# Tuning an antibody against 7,8-dihydroneopterin aldolase

The surface this antibody covered was mostly helix, rich in charged and polar side chains, with an adjoining loop and the tip of a strand at its edge. It belongs to a Bacteroidota 7,8-dihydroneopterin aldolase, an enzyme of folate synthesis. All the structures and binding outcomes here came from computation, and none from experiment.

Target sequence: MSLIAIEGMQFYAHHGYYKEEQVLGGKYTVDIYMNVEVNEASLTDNLEKTINYEEVYKITKAEMEQRSKLIEHVCVRIAQRVKNNFTQIQSLKVRVSKFQPPLKGNVERVFFETEL

Starting antibody Fv: VH: QVQLQQSDAELVKPGASVKISCKASGYTFTNDIIHWAKQKPEQGLEWIGYIIINNGSTKYNEKFKGKATLTADKSSSTAYMQLNSLTSEDSAVYFCKRADVDHWGQGTTLTVSS VL: DIQMTQSPASLSVSVGETVTITCRASENIKLELAWYQQKQGKSPQLLVYAASYLEDGVPSRFSGSGSGTQYSLKINSLQSEDFGSYYCQHNNANRLTFGGGTRLEIK

Predicted complex (target, then binder):
């Protein structure tokens, strides 16, 4: 079992429950961690061939460009779609972070994370 | 826009073979997985197997090994399912589905007439 | 192989009623469950993914719930456009496993 990850995928998107979030948009980061079988990789350079990072990014981008009321909904959609498109994934974890959320106080980010 | 266009309905005789196509358009992933399912009238959906269009890798439901053969043409983004030695039990609607949650073909009705 | 047992097989109900359809998995499927609606002569359409998350555009009268081996789809205040067939599915890229389906008919 090997870990493959894409960290720090940055988006400007219009997610959130409040109208201000939906109209103004915000900065988001998505991190994805995927546990894959080592046997499939042949203990060689082939791990990247079994998981195409460009395809993972395309899925993530497509979901982040759709509006959602809650970041947990987009997070779960990303997780489900990535797992559905790569048979090698045994389990994965997805975190969606929203920076400078519209809260009173100085909060760098809030996030939702799911594991499938 | 993403679409899965299946070939037209088929009327065939017992013992024949048929090849159903499923053409993907509007979007292509490198690991585009196409699942196939069978649905007899007023019955449920039964998984046949999948093929990865871009490399031809397949997996089959044991029930359909020897009955169904999945192939693909990467250059046209088309998956194919061939059904052999047809009997009336093979009369059904056959769907292709992308691994994505909500991309189904329109279905291909196969009628095997005795 | 995982088996999905769906009940009831059919229901005859009136508009405005509340309907619950259940799906039992032979083993823990960790919320990897989808619900589909299928109209006569059409392909299935997704209603719920990951057991409880509504697909975009699906009316809020639909809801999914459950965990482990036991899952449910609930339709509140049934509308005339809701009749048809419903399927649960274990949502796994390596294999699709469908429940036997529930035919929802207007009384």
């Amino acid at each position: 079992m090997s870990l493959i990850a894409i960290e720090g995928m940055q988006f400007y998107a219009h997610h959130g429950y409040y109208k201000e979030e939906q109209v103004l948009g915000g900065k988001y980061t998505v991190d994805i961690y995927m546990n894959v079988e080592v046997n499939e990789a042949s203990l060689t350079d082939n791990l990247e061939k079994t998981i195409n990072y460009e395809e993972v990014y395309k899925i993530t981008k497509a979901e982040m460009e759709q509006r959602s009321k809650l970041i947990e909904h987009v997070c779960v959609r990303i997780a489900q779609r990535v797992k559905n498109n790569f048979t090698q994934i045994q389990s994965l974890k997805v975190r969606v972070s929203k920076f400078q959320p519209p809260l009173k106080g100085n909060v760098e980010r809030v996030f939702f994370e799911t594991e499938l | 826009q993403v679409q899965l266009q299946q070939s037209d309905a088929e009327l065939v005789k017992p013992g024949a073979s048929v090849k159903i196509s499923c053409k993907a358009s509007g979007y292509t992933f490198t690991n585009d997985i196409i699942h196939w399912a069978k649905q007899k009238p007023e019955q449920g959906l039964e998984w046949i197997g999948y093929i990865i269009i871009n490399n031809g890798s397949t997996k089959y439901n044991e029930k359909f090994k020897g009955k169904a053969t999945l192939t693909a043409d990467k250059s046209s983004s088309t998956a194919y399912m061939q059904l052999n030695s047809l009997t009336s039990e093979d009369s059904a609607v056959y769907f292709c589905k992308r691994a994505d949650v909500d991309h189904w073909g329109q279905g291909t009705t196969l009628t095997v007439s005795s | 192989d995982i088996q999905m047992t769906q009940s009831p097989a059919s229901l005859s109900v009136s508009v405005g009623e509340t309907v619950t359809i259940t799906c039992r998995a032979s083993e823990n499927i960790k919320l990897e469950l989808a619900w589909y609606q299928q109209k006569q002569g059409k392909s299935p359409q997704l209603l719920v993914y990951a057991a409880s998350y509504l697909e975009d555009g699906v009316p809020s009268r639909f809801s999914g719930s459950g965990s482990g081996t036991q899952y449910s789809l609930k339709i509140n205040s049934l509308q005339s456009e809701d009749f048809g067939s419903y399927y649960c599915q274990h949502n796994n890229a390596n294999r699709l496993t469908f429940g036997g389906g529930t035919r929802l008919e207007i009384k």

Antibody residues are marked HC (heavy chain) or LC (light chain) and numbered sequentially along each chain; unmarked residues are the target's. Each step was made on, and compared with, the current lead, initially the starting antibody.

## Step 1: HC N54G and LC E32L

With HC N54G and LC E32L, predicted binding was reduced. LC E32, in CDR-L1, had formed a salt bridge with K83, while HC N54 had no stable contact. The variant could not be placed reliably, but leaving that lysine without an acidic partner may have been costly. The lead stayed.

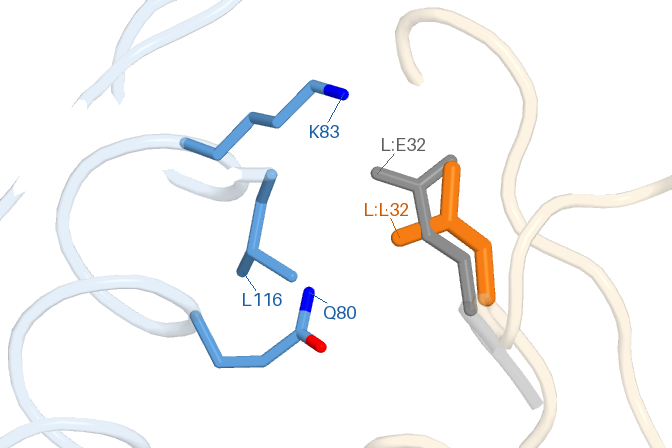
LC E32L overlaid on the earlier pose near Q80, K83 and L116, with the old side chain gray, the new one orange and target residues blue. The close-ups each come from a single predicted structure, whose polar contacts are dashed; the text follows the consensus of the predictions, so the two can differ.

## Step 2: HC N31L, HC D100A and LC D56S

HC N31L, HC D100A and LC D56S made the modelled interaction much weaker. HC D100, in CDR-H3, had paired with R81 and hydrogen-bonded to N85, and alanine can do neither. HC N31 had rested against F86, and LC D56 had grazed Q66 and R77. No convincing pose emerged, leaving the aspartate only a suspect.

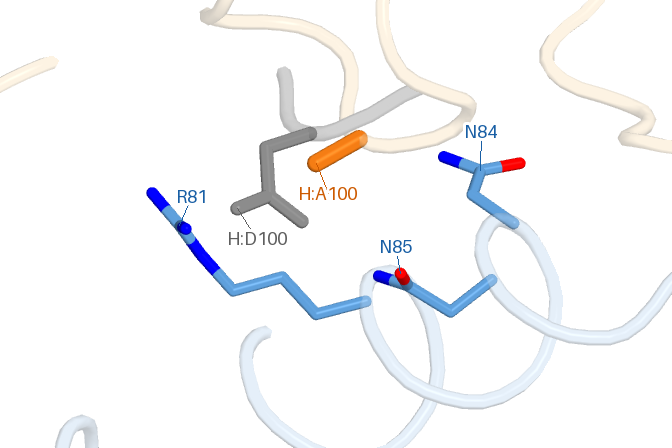
HC D100A beside target R81, N84 and N85.

## Step 3: HC Y27E and HC F29Y

HC Y27E and HC F29Y, both in CDR-H1, left predicted binding essentially unchanged. HC position 27 made no lasting contact either way. HC Y29 kept the phenylalanine's packing on I59, reached K58 and hydrogen-bonded to R81. These extra contacts brought no evident gain, and the pair was not kept.

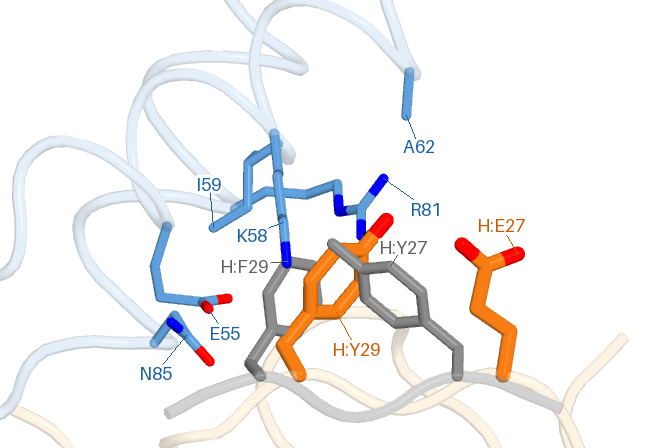
HC F29Y and HC Y27E with target E55, K58, I59 and R81.

## Step 4: HC I34M, LC E32F and LC N91Q

Combining HC I34M, LC E32F and LC N91Q was predicted to weaken binding greatly. Phenylalanine removed the charge facing K83, and glutamine lengthened the CDR-L3 side chain that had hydrogen-bonded to N84. Either could have mattered, though the pose was too uncertain to tell. HC I34 had made no stable contact.

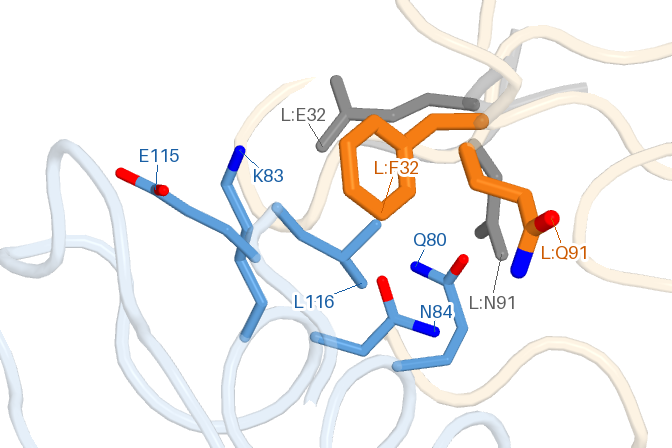
LC E32F and LC N91Q overlaid on the earlier pose near target K83 and N84.

## Step 5: HC T30R and HC D100W

For HC T30R with HC D100W, predicted affinity decreased sharply. HC T30 had hydrogen-bonded to N52 and E55, and HC D100 had engaged R81 and N85. The new geometry was unresolved; the larger side chains may have crowded sites suited to short polar ones.

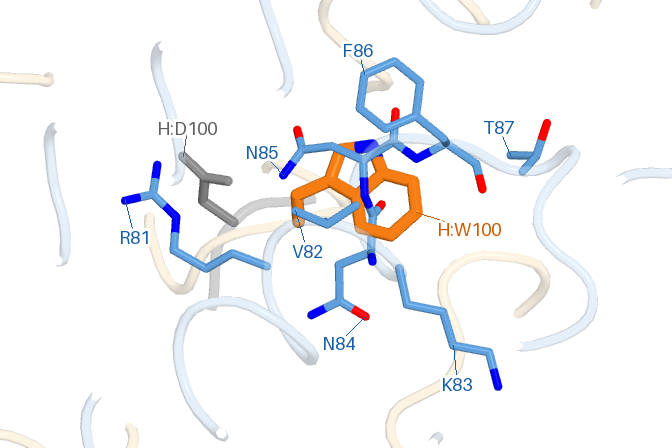
HC D100W overlaid on the earlier pose near target R81, N84 and N85.

## Step 6: HC I33L and LC A50G

HC I33L and LC A50G had a strongly negative predicted effect. HC I33 had leaned on N85, while LC A50, in CDR-L2, had only brushed V76 and Q80. No dependable pose was found, and those contacts hardly explain so large a loss from such small changes.

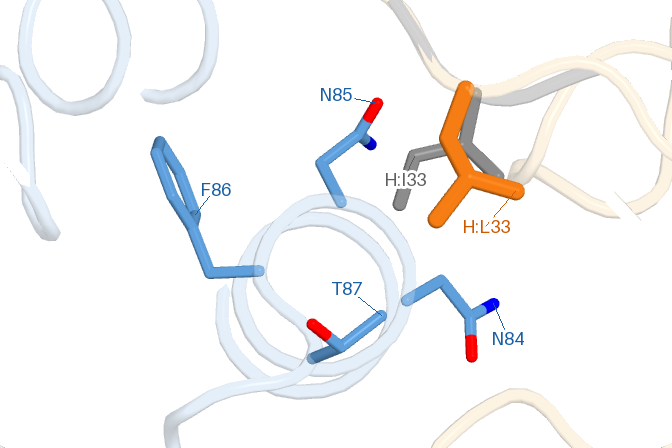
HC I33L overlaid on the earlier pose near target N85, F86 and T87.

## Step 7: LC E32D, LC N91I and LC N94Y

LC E32D, LC N91I and LC N94Y reduced predicted binding. The original residues had met K83, N84 and T87, respectively. Aspartate shortens the acid's reach, isoleucine's side chain cannot hydrogen-bond, and tyrosine needs more room. Without a trustworthy pose, each remained a possible cause, and the starting antibody was still the current lead.

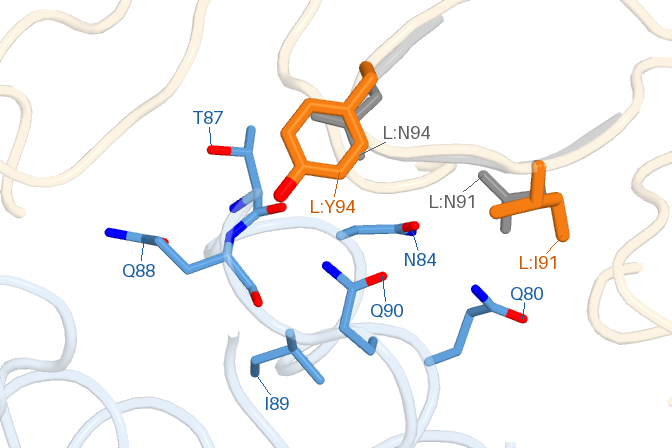
LC N94Y and LC N91I overlaid on the earlier pose near target N84 and T87.

## Step 8: HC F29T and LC L96Q

With HC F29T and LC L96Q, the modelled interaction got stronger. Threonine gave up the ring's packing on I59 and only skimmed E55, while LC position 96 had no regular contact before or after. Elsewhere, HC A99 settled against N84 and HC D100 against R81, although LC N91 lost its hydrogen bond to N84. The benefit may have come indirectly, through closer seating of CDR-H3. This became the current lead.

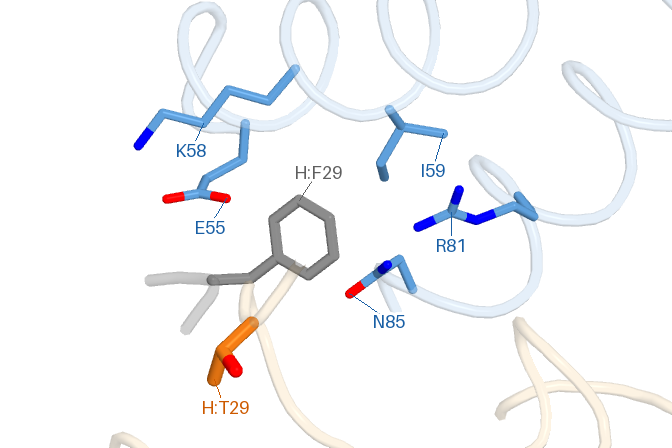
HC F29T near target E55, K58 and I59.

## Step 9: HC V101L, LC E32L and LC N92D

Predicted affinity increased with HC V101L, LC E32L and LC N92D. HC L101 reached R81, which valine had not steadily touched. LC L32 traded the salt bridge for packing on K83 and L116, and LC D92, where asparagine had only grazed K83 and N84, took over pairing with K83. That replacement acid may explain why LC E32L fared differently than in step 1.

LC A50 also gained a backbone hydrogen bond to Q80, while HC A99 lost contact with N84 and HC D100 its packing on R81. All three mutations were carried forward.

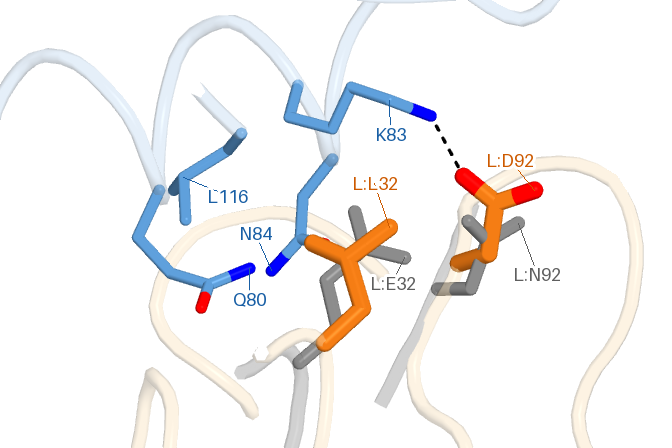
LC E32L and LC N92D around target K83, N84 and L116.

## Step 10: HC N31V, HC D100Q and LC Y49N

HC N31V, HC D100Q and LC Y49N were predicted to weaken binding. HC V31 lay against E55 instead of bonding to the N85 backbone. Neutral HC Q100 touched R81 but lacked the salt bridge and the N85 hydrogen bond. Shrinking framework residue LC Y49 removed its bond to H73 and most of its packing. The pose shifted, and LC E55 lost its salt bridge with R77. The lead held.

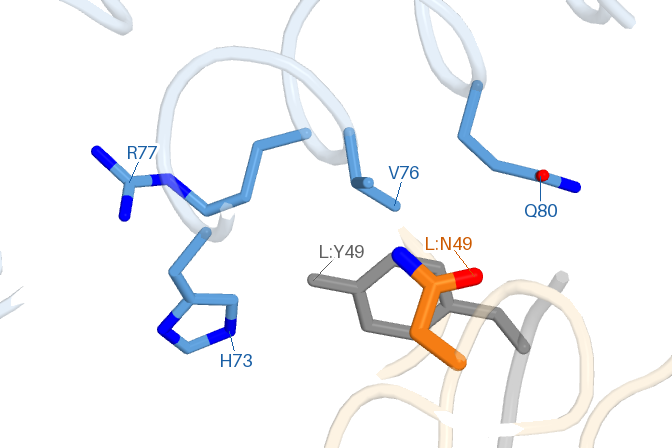
LC Y49N facing target H73, V76, R77 and Q80.

## Step 11: HC I33T, HC D100L and HC L101D

The predicted effect of HC I33T, HC D100L and HC L101D was strongly negative. The mutations swapped the acid and leucine that had met R81, and shrank the side chain resting on N85. No reliable pose resulted. Possibly an acid one position along could not substitute for HC D100.

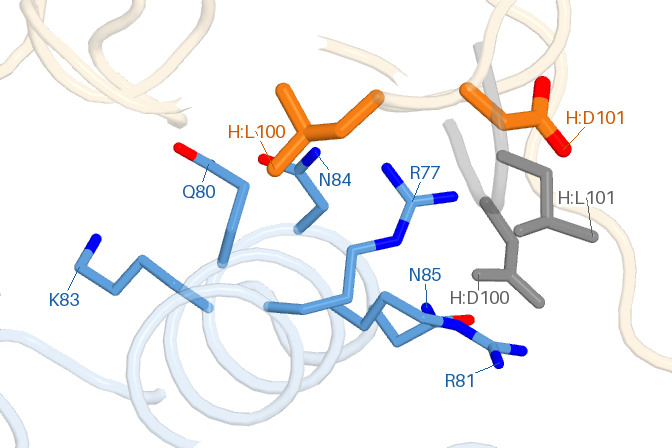
HC D100L and HC L101D overlaid on the earlier pose near target R81 and N85.

## Step 12: LC A50L, LC Y53R and LC D92V

After LC A50L, LC Y53R and LC D92V, predicted binding was greatly reduced. LC A50's backbone had bonded to Q80, LC Y53 had covered V76, and LC D92 had paired with K83. The pose was uncertain, but added bulk, a positive charge near a basic helix and the missing acid were all plausible causes.

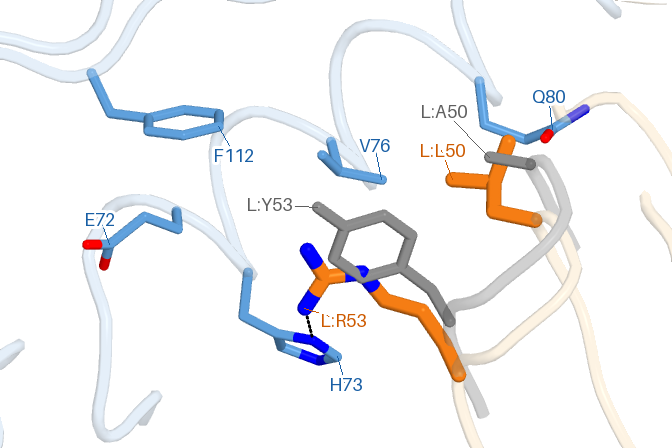
LC Y53R and LC A50L near target E72, H73, V76 and Q80.

## Step 13: HC D32L and HC N54G

HC D32L and HC N54G improved predicted binding. Neither position touched the target consistently, before or after. However, HC A99 packed on N84 again and HC D100 on R81 and N84, while LC A50 lost its bond to Q80. An indirect change in loop shape seems plausible, though neither mutation could be credited alone. The variant became the current lead.

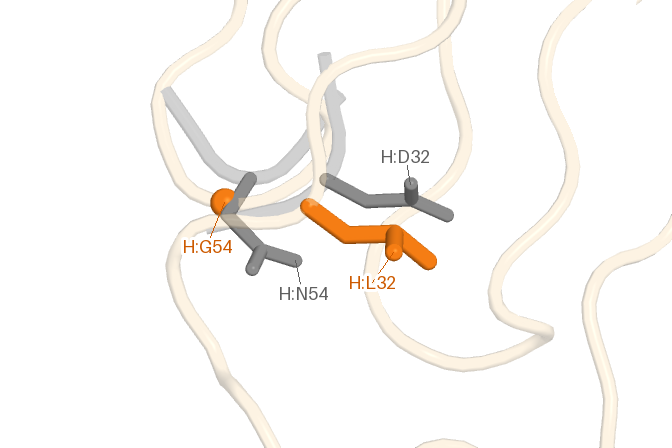
HC N54G and HC D32L, with no target residue close enough to draw.

## Step 14: HC N31K and HC D100E

With HC N31K and HC D100E, the modelled interaction got far weaker. Lysine lost the hydrogen bond to the N85 backbone. Glutamate kept the R81 salt bridge but neither bonded to N85 nor packed on N84. HC A99 gained a backbone bond to N84, but LC N91, LC D92 and LC A93 lost theirs. Preserving the charge was apparently not enough, and both mutations were dropped.

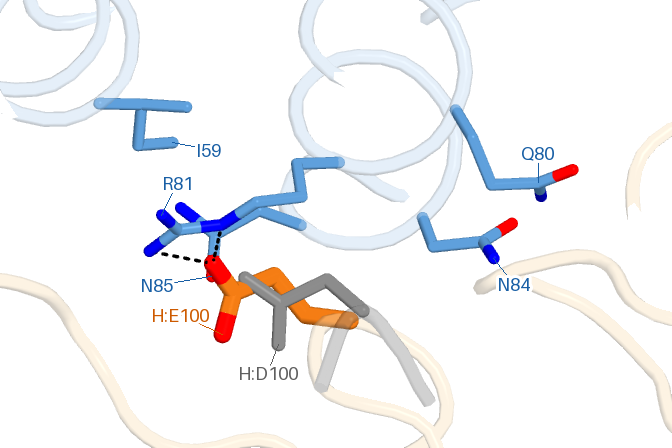
HC D100E near target R81, N84 and N85.

## Step 15: HC L101I, LC Y49M and LC N94D

Predicted affinity decreased with HC L101I, LC Y49M and LC N94D. HC I101 scarcely reached R81. LC M49 touched H73 and R77 but lost tyrosine's hydrogen bond and its packing on V76 and Q80. LC D94, lacking an amide donor, lost the bond to the T87 backbone, and LC Y53 let go of E72. The contacts seemed to loosen throughout, and the lead stood.

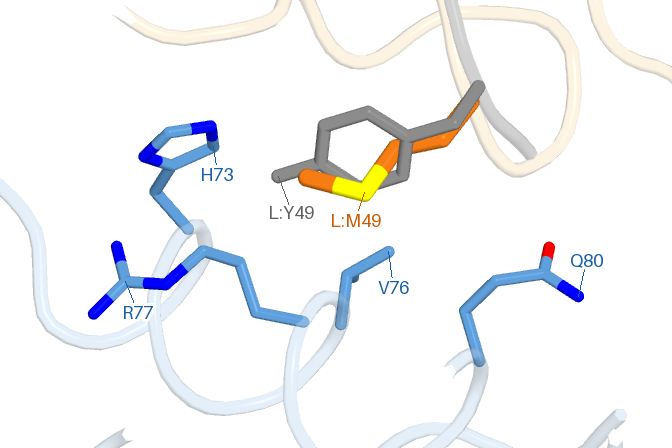
LC Y49M facing target H73, V76, R77 and Q80.

## What the predictions favor on this target

The best design came from step 13, carrying HC F29T, D32L, N54G and V101L with LC E32L, N92D and L96Q. Its predicted binding was far better than at the start, with moderate confidence in the interface.

Final sequence: VH: QVQLQQSDAELVKPGASVKISCKASGYTTTNLIIHWAKQKPEQGLEWIGYIIIGNGSTKYNEKFKGKATLTADKSSSTAYMQLNSLTSEDSAVYFCKRADLDHWGQGTTLTVSS VL: DIQMTQSPASLSVSVGETVTITCRASENIKLLLAWYQQKQGKSPQLLVYAASYLEDGVPSRFSGSGSGTQYSLKINSLQSEDFGSYYCQHNDANRQTFGGGTRLEIK

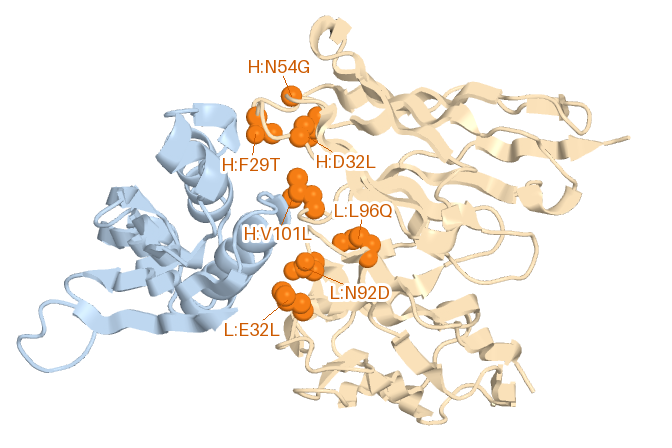
The final complex, with the target pale blue, the antibody pale orange and mutated side chains as orange spheres.

Because mutations came in groups, individual preferences remain inferences. The predictions favored an acid beside a leucine for both central basic residues: HC D100 and HC L101 at R81, and LC D92 and LC L32 at K83. Around N84, N85 and T87, they favored compact hydrogen-bonding residues, including HC N31 and LC N94, along with the CDR-L3 backbone and packing from HC I33.

Along the helix from E72 to Q80, tyrosines at LC 49 and LC 53 supplied both packing and hydrogen bonds, and LC E55 paired with R77. Threonines at HC 29 and HC 30 suited target E55.

The changes to avoid were those that recurred in variants with weaker predicted binding: replacing HC D100, even with glutamate; replacing HC N31, HC I33 or LC Y49; and leaving K83 without an acidic partner.